# Reviewing substitutions in a nanobody against Glutaredoxin-3

A helical glutamate stands out on the target, Glutaredoxin-3: all three CDR loops of the starting nanobody touch it, and other acidic residues lie close by.

Target sequence: MAIVEMYKRKKGFCPYCDRAERLLRDNGCDSIRYIYVDEDPDNLEEMLSRSSQRSVPQVFINGQHVGGADALSTAAASGELGRLLSSD

Starting nanobody: QVQLVESGGGMVQPGGSLRLSCAASGFTLSDYSMSWVRRAPGKGPEWVSTILRRSGRISYADSVKGRFTISRDNAKNTLYLQMNSLKPEDTALYYCATVDYQSRGGFAHWGQGTQVTVSS

In silico complex, binder last:
Amino acid sequence: MAIVEMYKRKKGFCPYCDRAERLLRDNGCDSIRYIYVDEDPDNLEEMLSRSSQRSVPQVFINGQHVGGADALSTAAASGELGRLLSSD
Amino acid sequence: QVQLVESGGGMVQPGGSLRLSCAASGFTLSDYSMSWVRRAPGKGPEWVSTILRRSGRISYADSVKGRFTISRDNAKNTLYLQMNSLKPEDTALYYCATVDYQSRGGFAHWGQGTQVTVSS
């Protein structure tokens, strides 16, 4: 079972976050560990250091940075997302 | 002037240990979240570890968890990376950097790096 982490905002409108969540669920993810960048400024700095990206969402699978919604969509289309989610 | 200087690299056999140091001058290291980042030959930068400035919360890349330990000594204005159980895939140029939301790529200041080579 893959460990899935997602940086997002807890409050407000984030359609990229919603799309990323749907892509993960549709490709076999049954749980996501959320890290909320608007609740703790340390979480934003952590996301920044791990991903080099200033924007949410950012998704990690088994510690590997996959990216945001567009990167997840590309990974889903190629079958890579299903492969990552089925690995340990 | 602001400066970060890494040291402690070298050649080591698989399973060996090294401790890297990152001496900061011109600023107080504890005012910043600090990261170790490495660059293997022919590869882009790979994040290794971060220590967050206020909480002191520490995070590691999965590839180094359980083997590497980040720490800092505020009195010496120095960041450390203790590397145990080293593997050939840990071979890289290791940098320390200040985490900065305003900077492109997320890091404002970098040292010149210290080379770690793990080979039999």

That glutamate is target E45. The binder's CDR2 covers the acidic stretch from target D40 to E46, while CDR3 reaches target L48, S49, S52 and R54. Numbering is sequential along each chain, with no antibody scheme, and residues are the binder's unless marked as the target's. All structures and outcomes here are computed, and none is confirmed by experiment.

## Round 1: R to G at position 53

R53, in CDR2, forms a salt bridge with target E45. With glycine there, the binder may well bind more avidly, and the substitution is carried forward.

G53 hydrogen-bonds to target E45 through its backbone, and the pose shifts. S35 replaces T50 as a hydrogen-bond partner of target S49, while framework E46 and W47 engage target G63. Removing the side chain probably allows a fit worth more than the salt bridge.

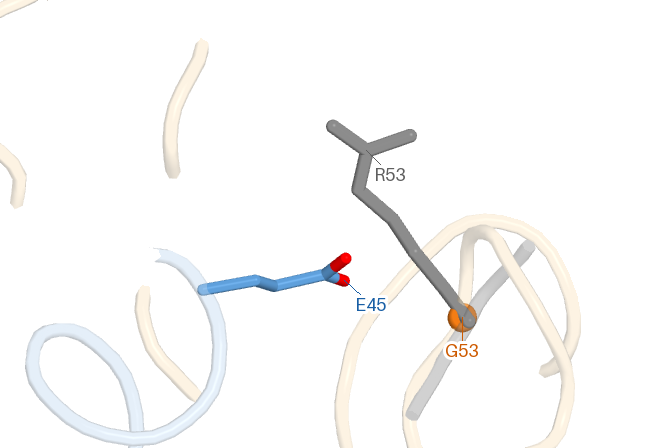
R to G at position 53 beside target E45, with the old side chain gray, the new residue orange and the target blue. In every panel, a dashed line is a polar contact in that particular model; the text counts only contacts that most of the models share.

## Round 2: R to T at position 57, Y to W at position 101

In CDR2, R57 makes salt bridges with target D40 and E46, hydrogen-bonds to target N43 and rests against target D42. In CDR3, Y101 lies on target L48. The predicted outcome is a large loss of binding.

The variant has no reliable pose. Threonine lacks arginine's reach and charge, though the bulkier tryptophan may also contribute.

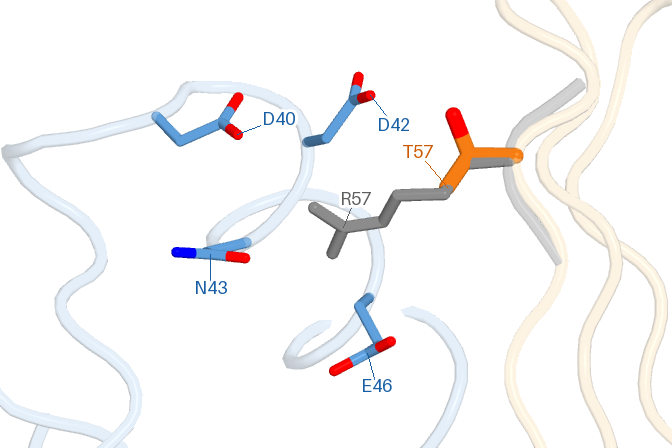
R to T at position 57, overlaid on the earlier pose, with target D40, D42, N43 and E46.

## Round 3: R to N at position 57

The arginine bridging target D40 and E46 now changes alone. Predicted binding drops steeply.

No clear binding mode emerges. Asparagine can still form hydrogen bonds, so this acidic patch apparently needs arginine's length, its positive charge or both.

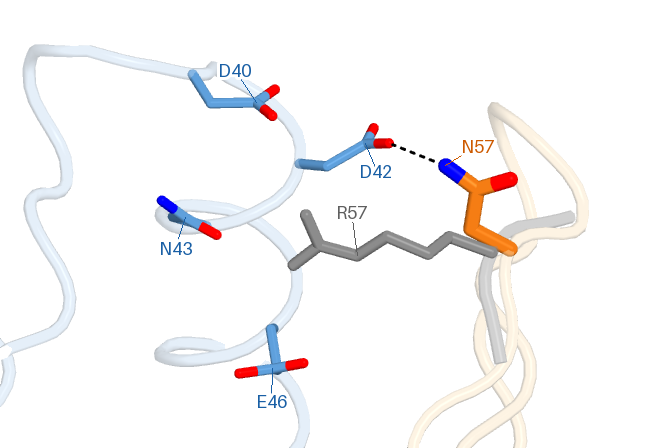
R to N at position 57, with target D40, D42, N43 and E46.

## Round 4: L to Q at position 52, Y to R at position 101

L52, in CDR2, lies against target D42, E45 and E46, and Y101 against target L48. In silico, affinity declines sharply relative to the best design so far.

The binder's placement becomes uncertain. Even acidic side chains have nonpolar stems, which leucine may cover better than glutamine does, but either substitution could be responsible.

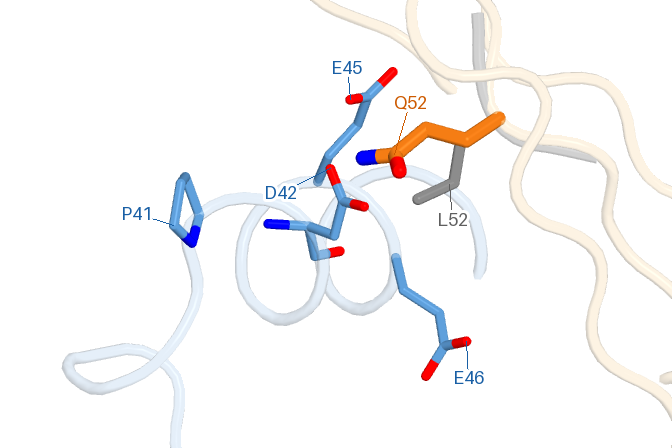
L to Q at position 52, overlaid on the earlier pose, with target P41, D42, E45 and E46.

## Round 5: G to H at position 106

G106, in CDR3, has no consistent contact with the target. The histidine variant is likely to bind about as well as the best design so far, and is not adopted.

H106 grazes target S52, and V99 loses its packing against target L48. The position seems to accommodate a ring without profiting from it.

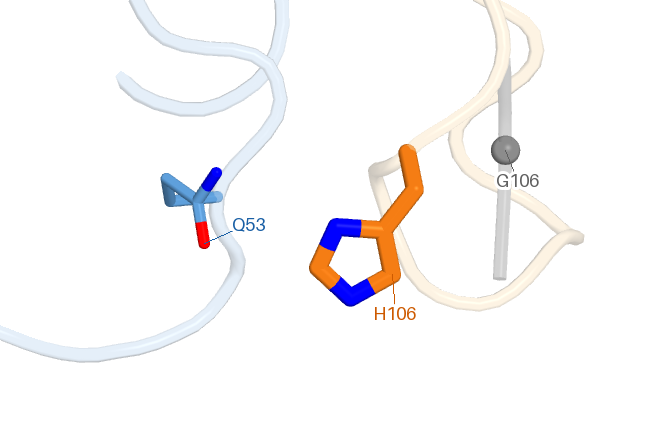
G to H at position 106, with target Q53.

## Round 6: S to T at position 33, L to N at position 52, S to M at position 59

S33 in CDR1 and S59 in CDR2 hydrogen-bond to target E45 and E46 respectively, and L52 rests on both glutamates. This binder should bind far less avidly than the best design so far.

No dependable pose is found. Methionine lacks the bonding hydroxyl, asparagine gives up nonpolar surface and threonine adds bulk, and any of these could matter.

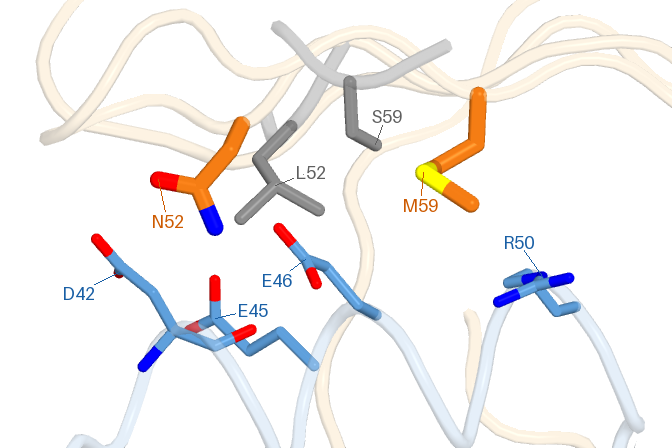
L to N at position 52 and S to M at position 59, with target D42, E45, E46 and R50.

## Round 7: T to L at position 50, G to N at position 53, R to H at position 54

In CDR2, T50 lightly touches target S49 and R50. G53 and R54 make backbone hydrogen bonds to target E45, and R54 also forms salt bridges with target D42 and E45. With these substitutions, the binder may well bind much less avidly.

Its orientation is unresolved. Lost charge at position 54 and crowding at 50 or 53 are all plausible causes.

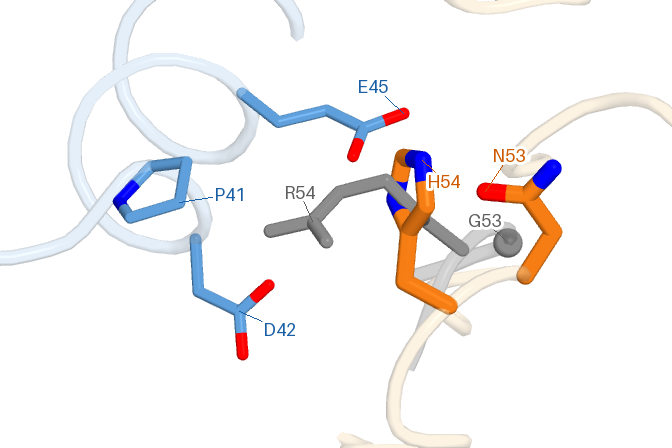
R to H at position 54 and G to N at position 53, with target P41, D42 and E45.

## Round 8: S to G at position 33, G to H at position 106

S33 hydrogen-bonds to target E45, while G106 has no regular partner. The computed outcome is a gain in binding, and both substitutions are carried forward.

G33 only brushes target E45 and S49, and H106 makes no lasting contact. Y101 gains a hydrogen bond to target S49, as S35 loses its own, and a backbone hydrogen bond to target R54. Since histidine alone changes little in round 5, G33 is the likelier cause, perhaps by making room beside the helix.

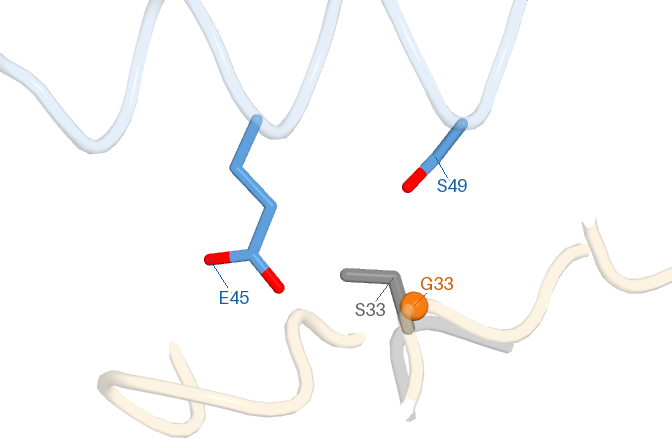
S to G at position 33, with target E45 and S49.

## Round 9: G to S at position 105, H to G at position 106

In CDR3, G105 skims target S52, and H106 has no stable target contact. Given this pair, predicted binding drops.

S105 makes no consistent contact, G106 grazes target S52 and R54, and Y101 loses its backbone bond to target R54. Moving the flexible glycine along by one place may reshape the loop.

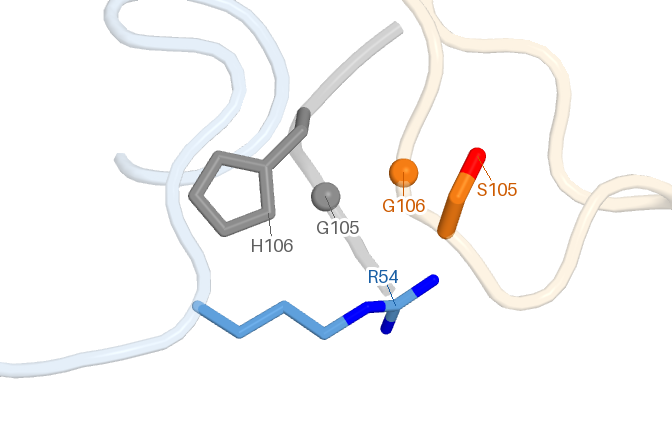
G to S at position 105 and H to G at position 106, with target R54.

## Round 10: L to F at position 52, H to G at position 106

L52 sits against target D42, E45 and E46, whereas H106 lacks a steady partner. Computed affinity falls far below that of the best design so far.

No convincing pose remains. Earlier designs dock with G106, so suspicion falls on phenylalanine, whose ring may be too large for this spot.

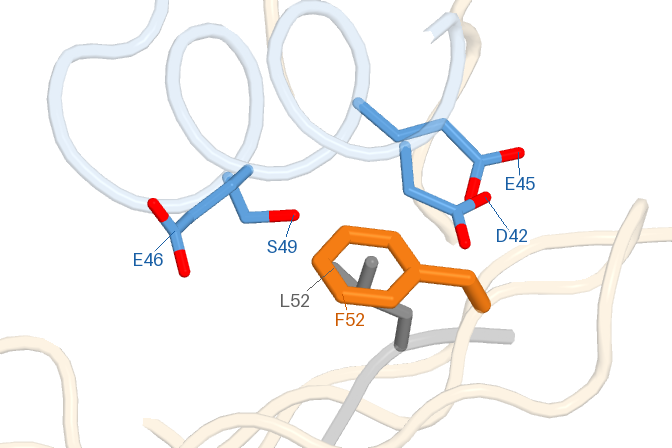
L to F at position 52, with target D42, E45, E46 and S49.

## Round 11: G to K at position 53

G53 holds target E45 through a backbone hydrogen bond. The lysine variant is likely to bind far less avidly than the best design so far.

K53 keeps that bond but adds no salt bridge. V99 loses its packing against target S52, and Y101 its backbone bond to target R54. As round 1 also suggests, a long side chain here seems to disturb the fit despite its complementary charge.

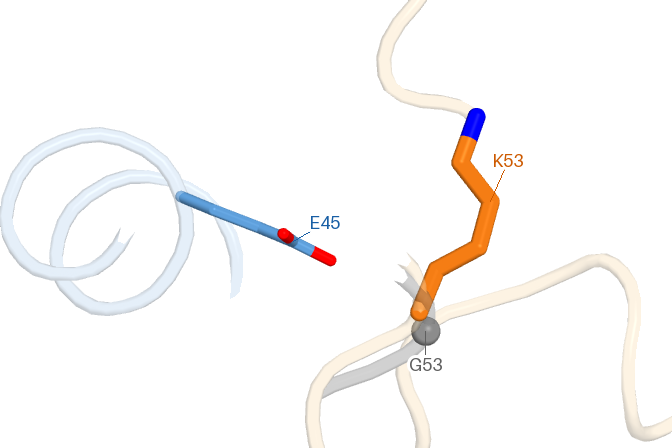
G to K at position 53, with target E45.

## Round 12: S to R at position 55, Y to T at position 101

S55, in CDR2, hydrogen-bonds to target D42. Y101 lies on target L48 and hydrogen-bonds to target E45, S49 and R54. This binder is expected to bind less avidly than the best design so far.

R55 forms a salt bridge with target D42, but T101 only just reaches target R54. Losing tyrosine's contacts probably outweighs any benefit from the new charge pair.

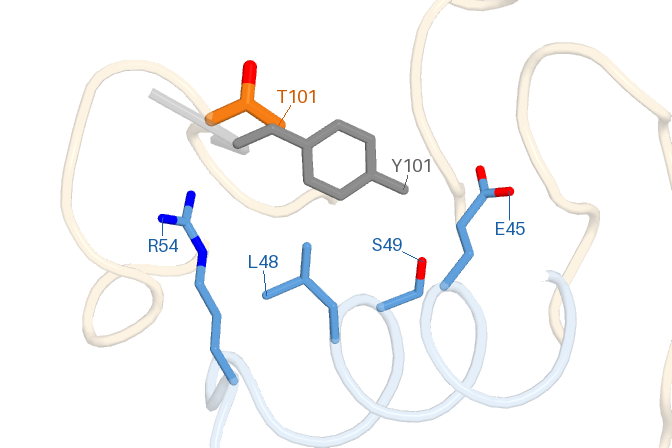
Y to T at position 101, with target E45, L48, S49 and R54.

## Round 13: G to T at position 33

G33 is in faint contact with target E45 and S49. With threonine there, the binder may well bind far less avidly.

The variant cannot be placed reliably. Together with round 8, this suggests a tight space that suits glycine, tolerates serine and excludes a branched side chain.

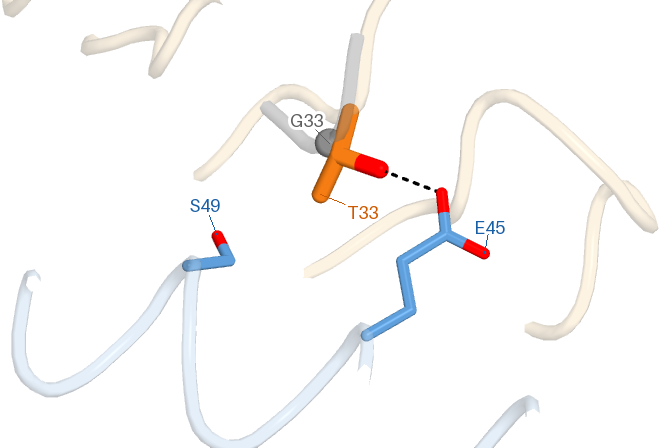
G to T at position 33, with target E45 and S49.

## Round 14: G to L at position 33, G to R at position 53, S to G at position 103

G33 brushes target E45 and S49, G53 bonds to target E45, and S103 in CDR3 grazes target R54. The modelled outcome is a large loss of binding.

There is no trustworthy pose to inspect. Crowding at the two former glycines would fit rounds 11 and 13, while the effect of G103 is unknown.

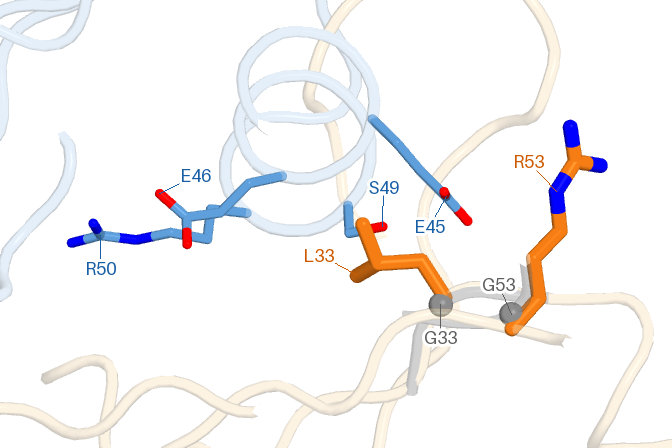
G to L at position 33 and G to R at position 53, overlaid on the earlier pose, with target E45, E46, S49 and R50.

## Round 15: R to Y at position 54, Y to L at position 101, S to Y at position 103

Binder R54 contacts target P41 and E45 and forms a salt bridge with target D42. Y101 engages target E45, L48, S49 and R54, the last of which S103 also brushes. Predicted binding drops sharply.

Y54 scarcely reaches target E45, and neither L101 nor Y103 holds a contact. Weakening CDR2 and CDR3 together probably accounts for the size of the loss.

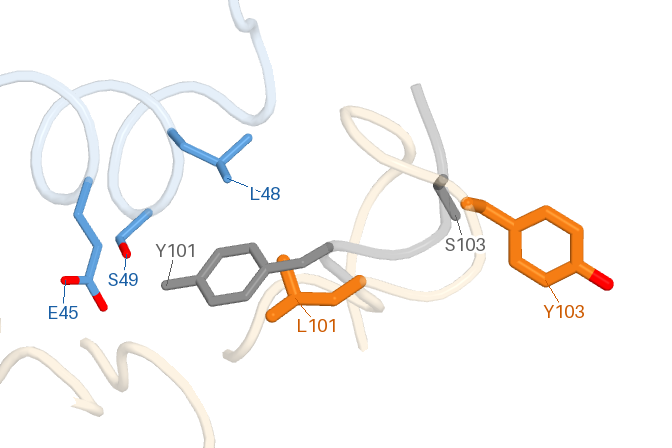
Y to L at position 101 and S to Y at position 103, with target E45, L48 and S49.

## Round 16: M to S at position 34, F to L at position 107, A to K at position 108

M34 in CDR1 and F107 in CDR3 have no consistent target contact at this stage, and A108 skims target S52. In silico, affinity improves over the best design so far, and all three substitutions are kept.

The new residues are just as peripheral, and Y101 loses its hydrogen bonds to target S49 and R54. The contacts do not explain the gain, and no single substitution can be credited.

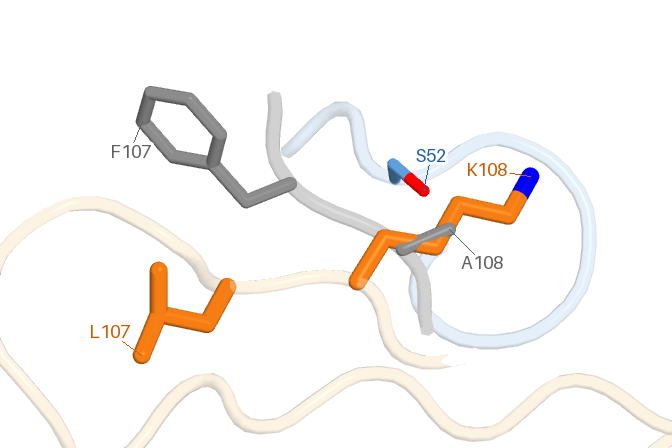
F to L at position 107 and A to K at position 108, with target S52.

## Round 17: T to S at position 50, S to A at position 55

T50 lightly touches target S49 and R50, and S55 hydrogen-bonds to target D42. The variant is likely to bind much less avidly than the best design so far.

Its pose is uncertain. Alanine lacks serine's hydrogen-bonding hydroxyl, but the change at position 50 could matter as much.

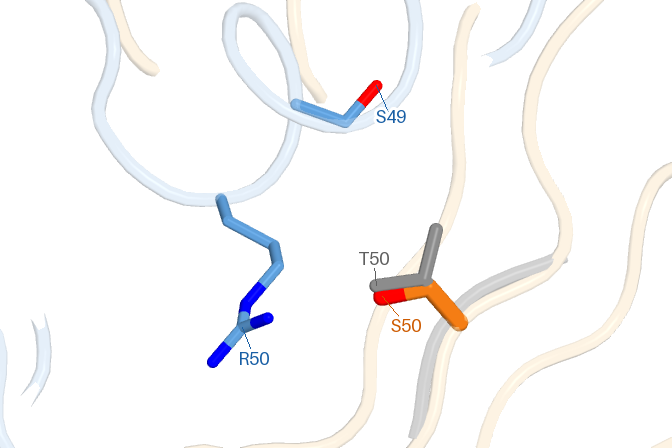
T to S at position 50, overlaid on the earlier pose, with target S49 and R50.

## Round 18: T to S at position 50

T50, with its slight contacts to target S49 and R50, now changes alone. This binder should bind far less avidly than the best design so far.

S50 still grazes target S49, but V99 no longer rests on target S52. Threonine's methyl group may help seat the neighboring loops. This substitution could explain round 17 by itself, leaving the cost of A55 open.

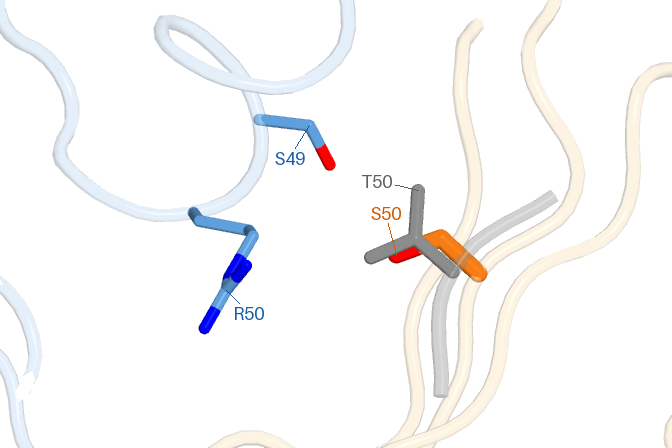
T to S at position 50, with target S49 and R50.

## The final design and what the target wants

The best design overall comes from round 16 and is predicted to bind far better than the start. It carries G33, S34, G53, H106, L107 and K108.

Final sequence: QVQLVESGGGMVQPGGSLRLSCAASGFTLSDYGSSWVRRAPGKGPEWVSTILGRSGRISYADSVKGRFTISRDNAKNTLYLQMNSLKPEDTALYYCATVDYQSRGHLKHWGQGTQVTVSS

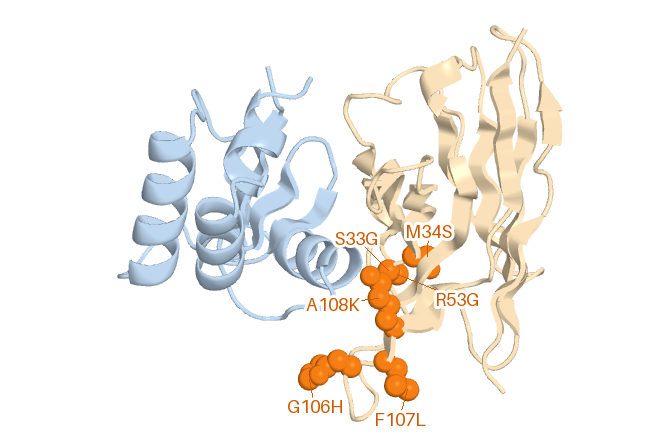
The final complex, with the target pale blue, the binder pale orange and side chains that differ from the start as orange spheres.

The predictions favor an interface carried by CDR2. The clearest requirement is a long, positive side chain at position 57, where arginine pairs with target D40 and E46. L52 supplies moderately sized nonpolar packing, R54 a salt bridge to target E45, and S55 and S59 hydrogen bonds to target D42 and E46, while Y101 in CDR3 covers target L48. These five change only in combinations, so their individual weights are less certain. V99 and framework E46, W47 and D62 add contacts that remain untested.

The predictions also favor glycine at positions 33 and 53, beside target E45, and threonine at 50. They argue against branched residues at 33, polar or aromatic replacements at 52, and long positive side chains at 53, however inviting the nearby acid looks.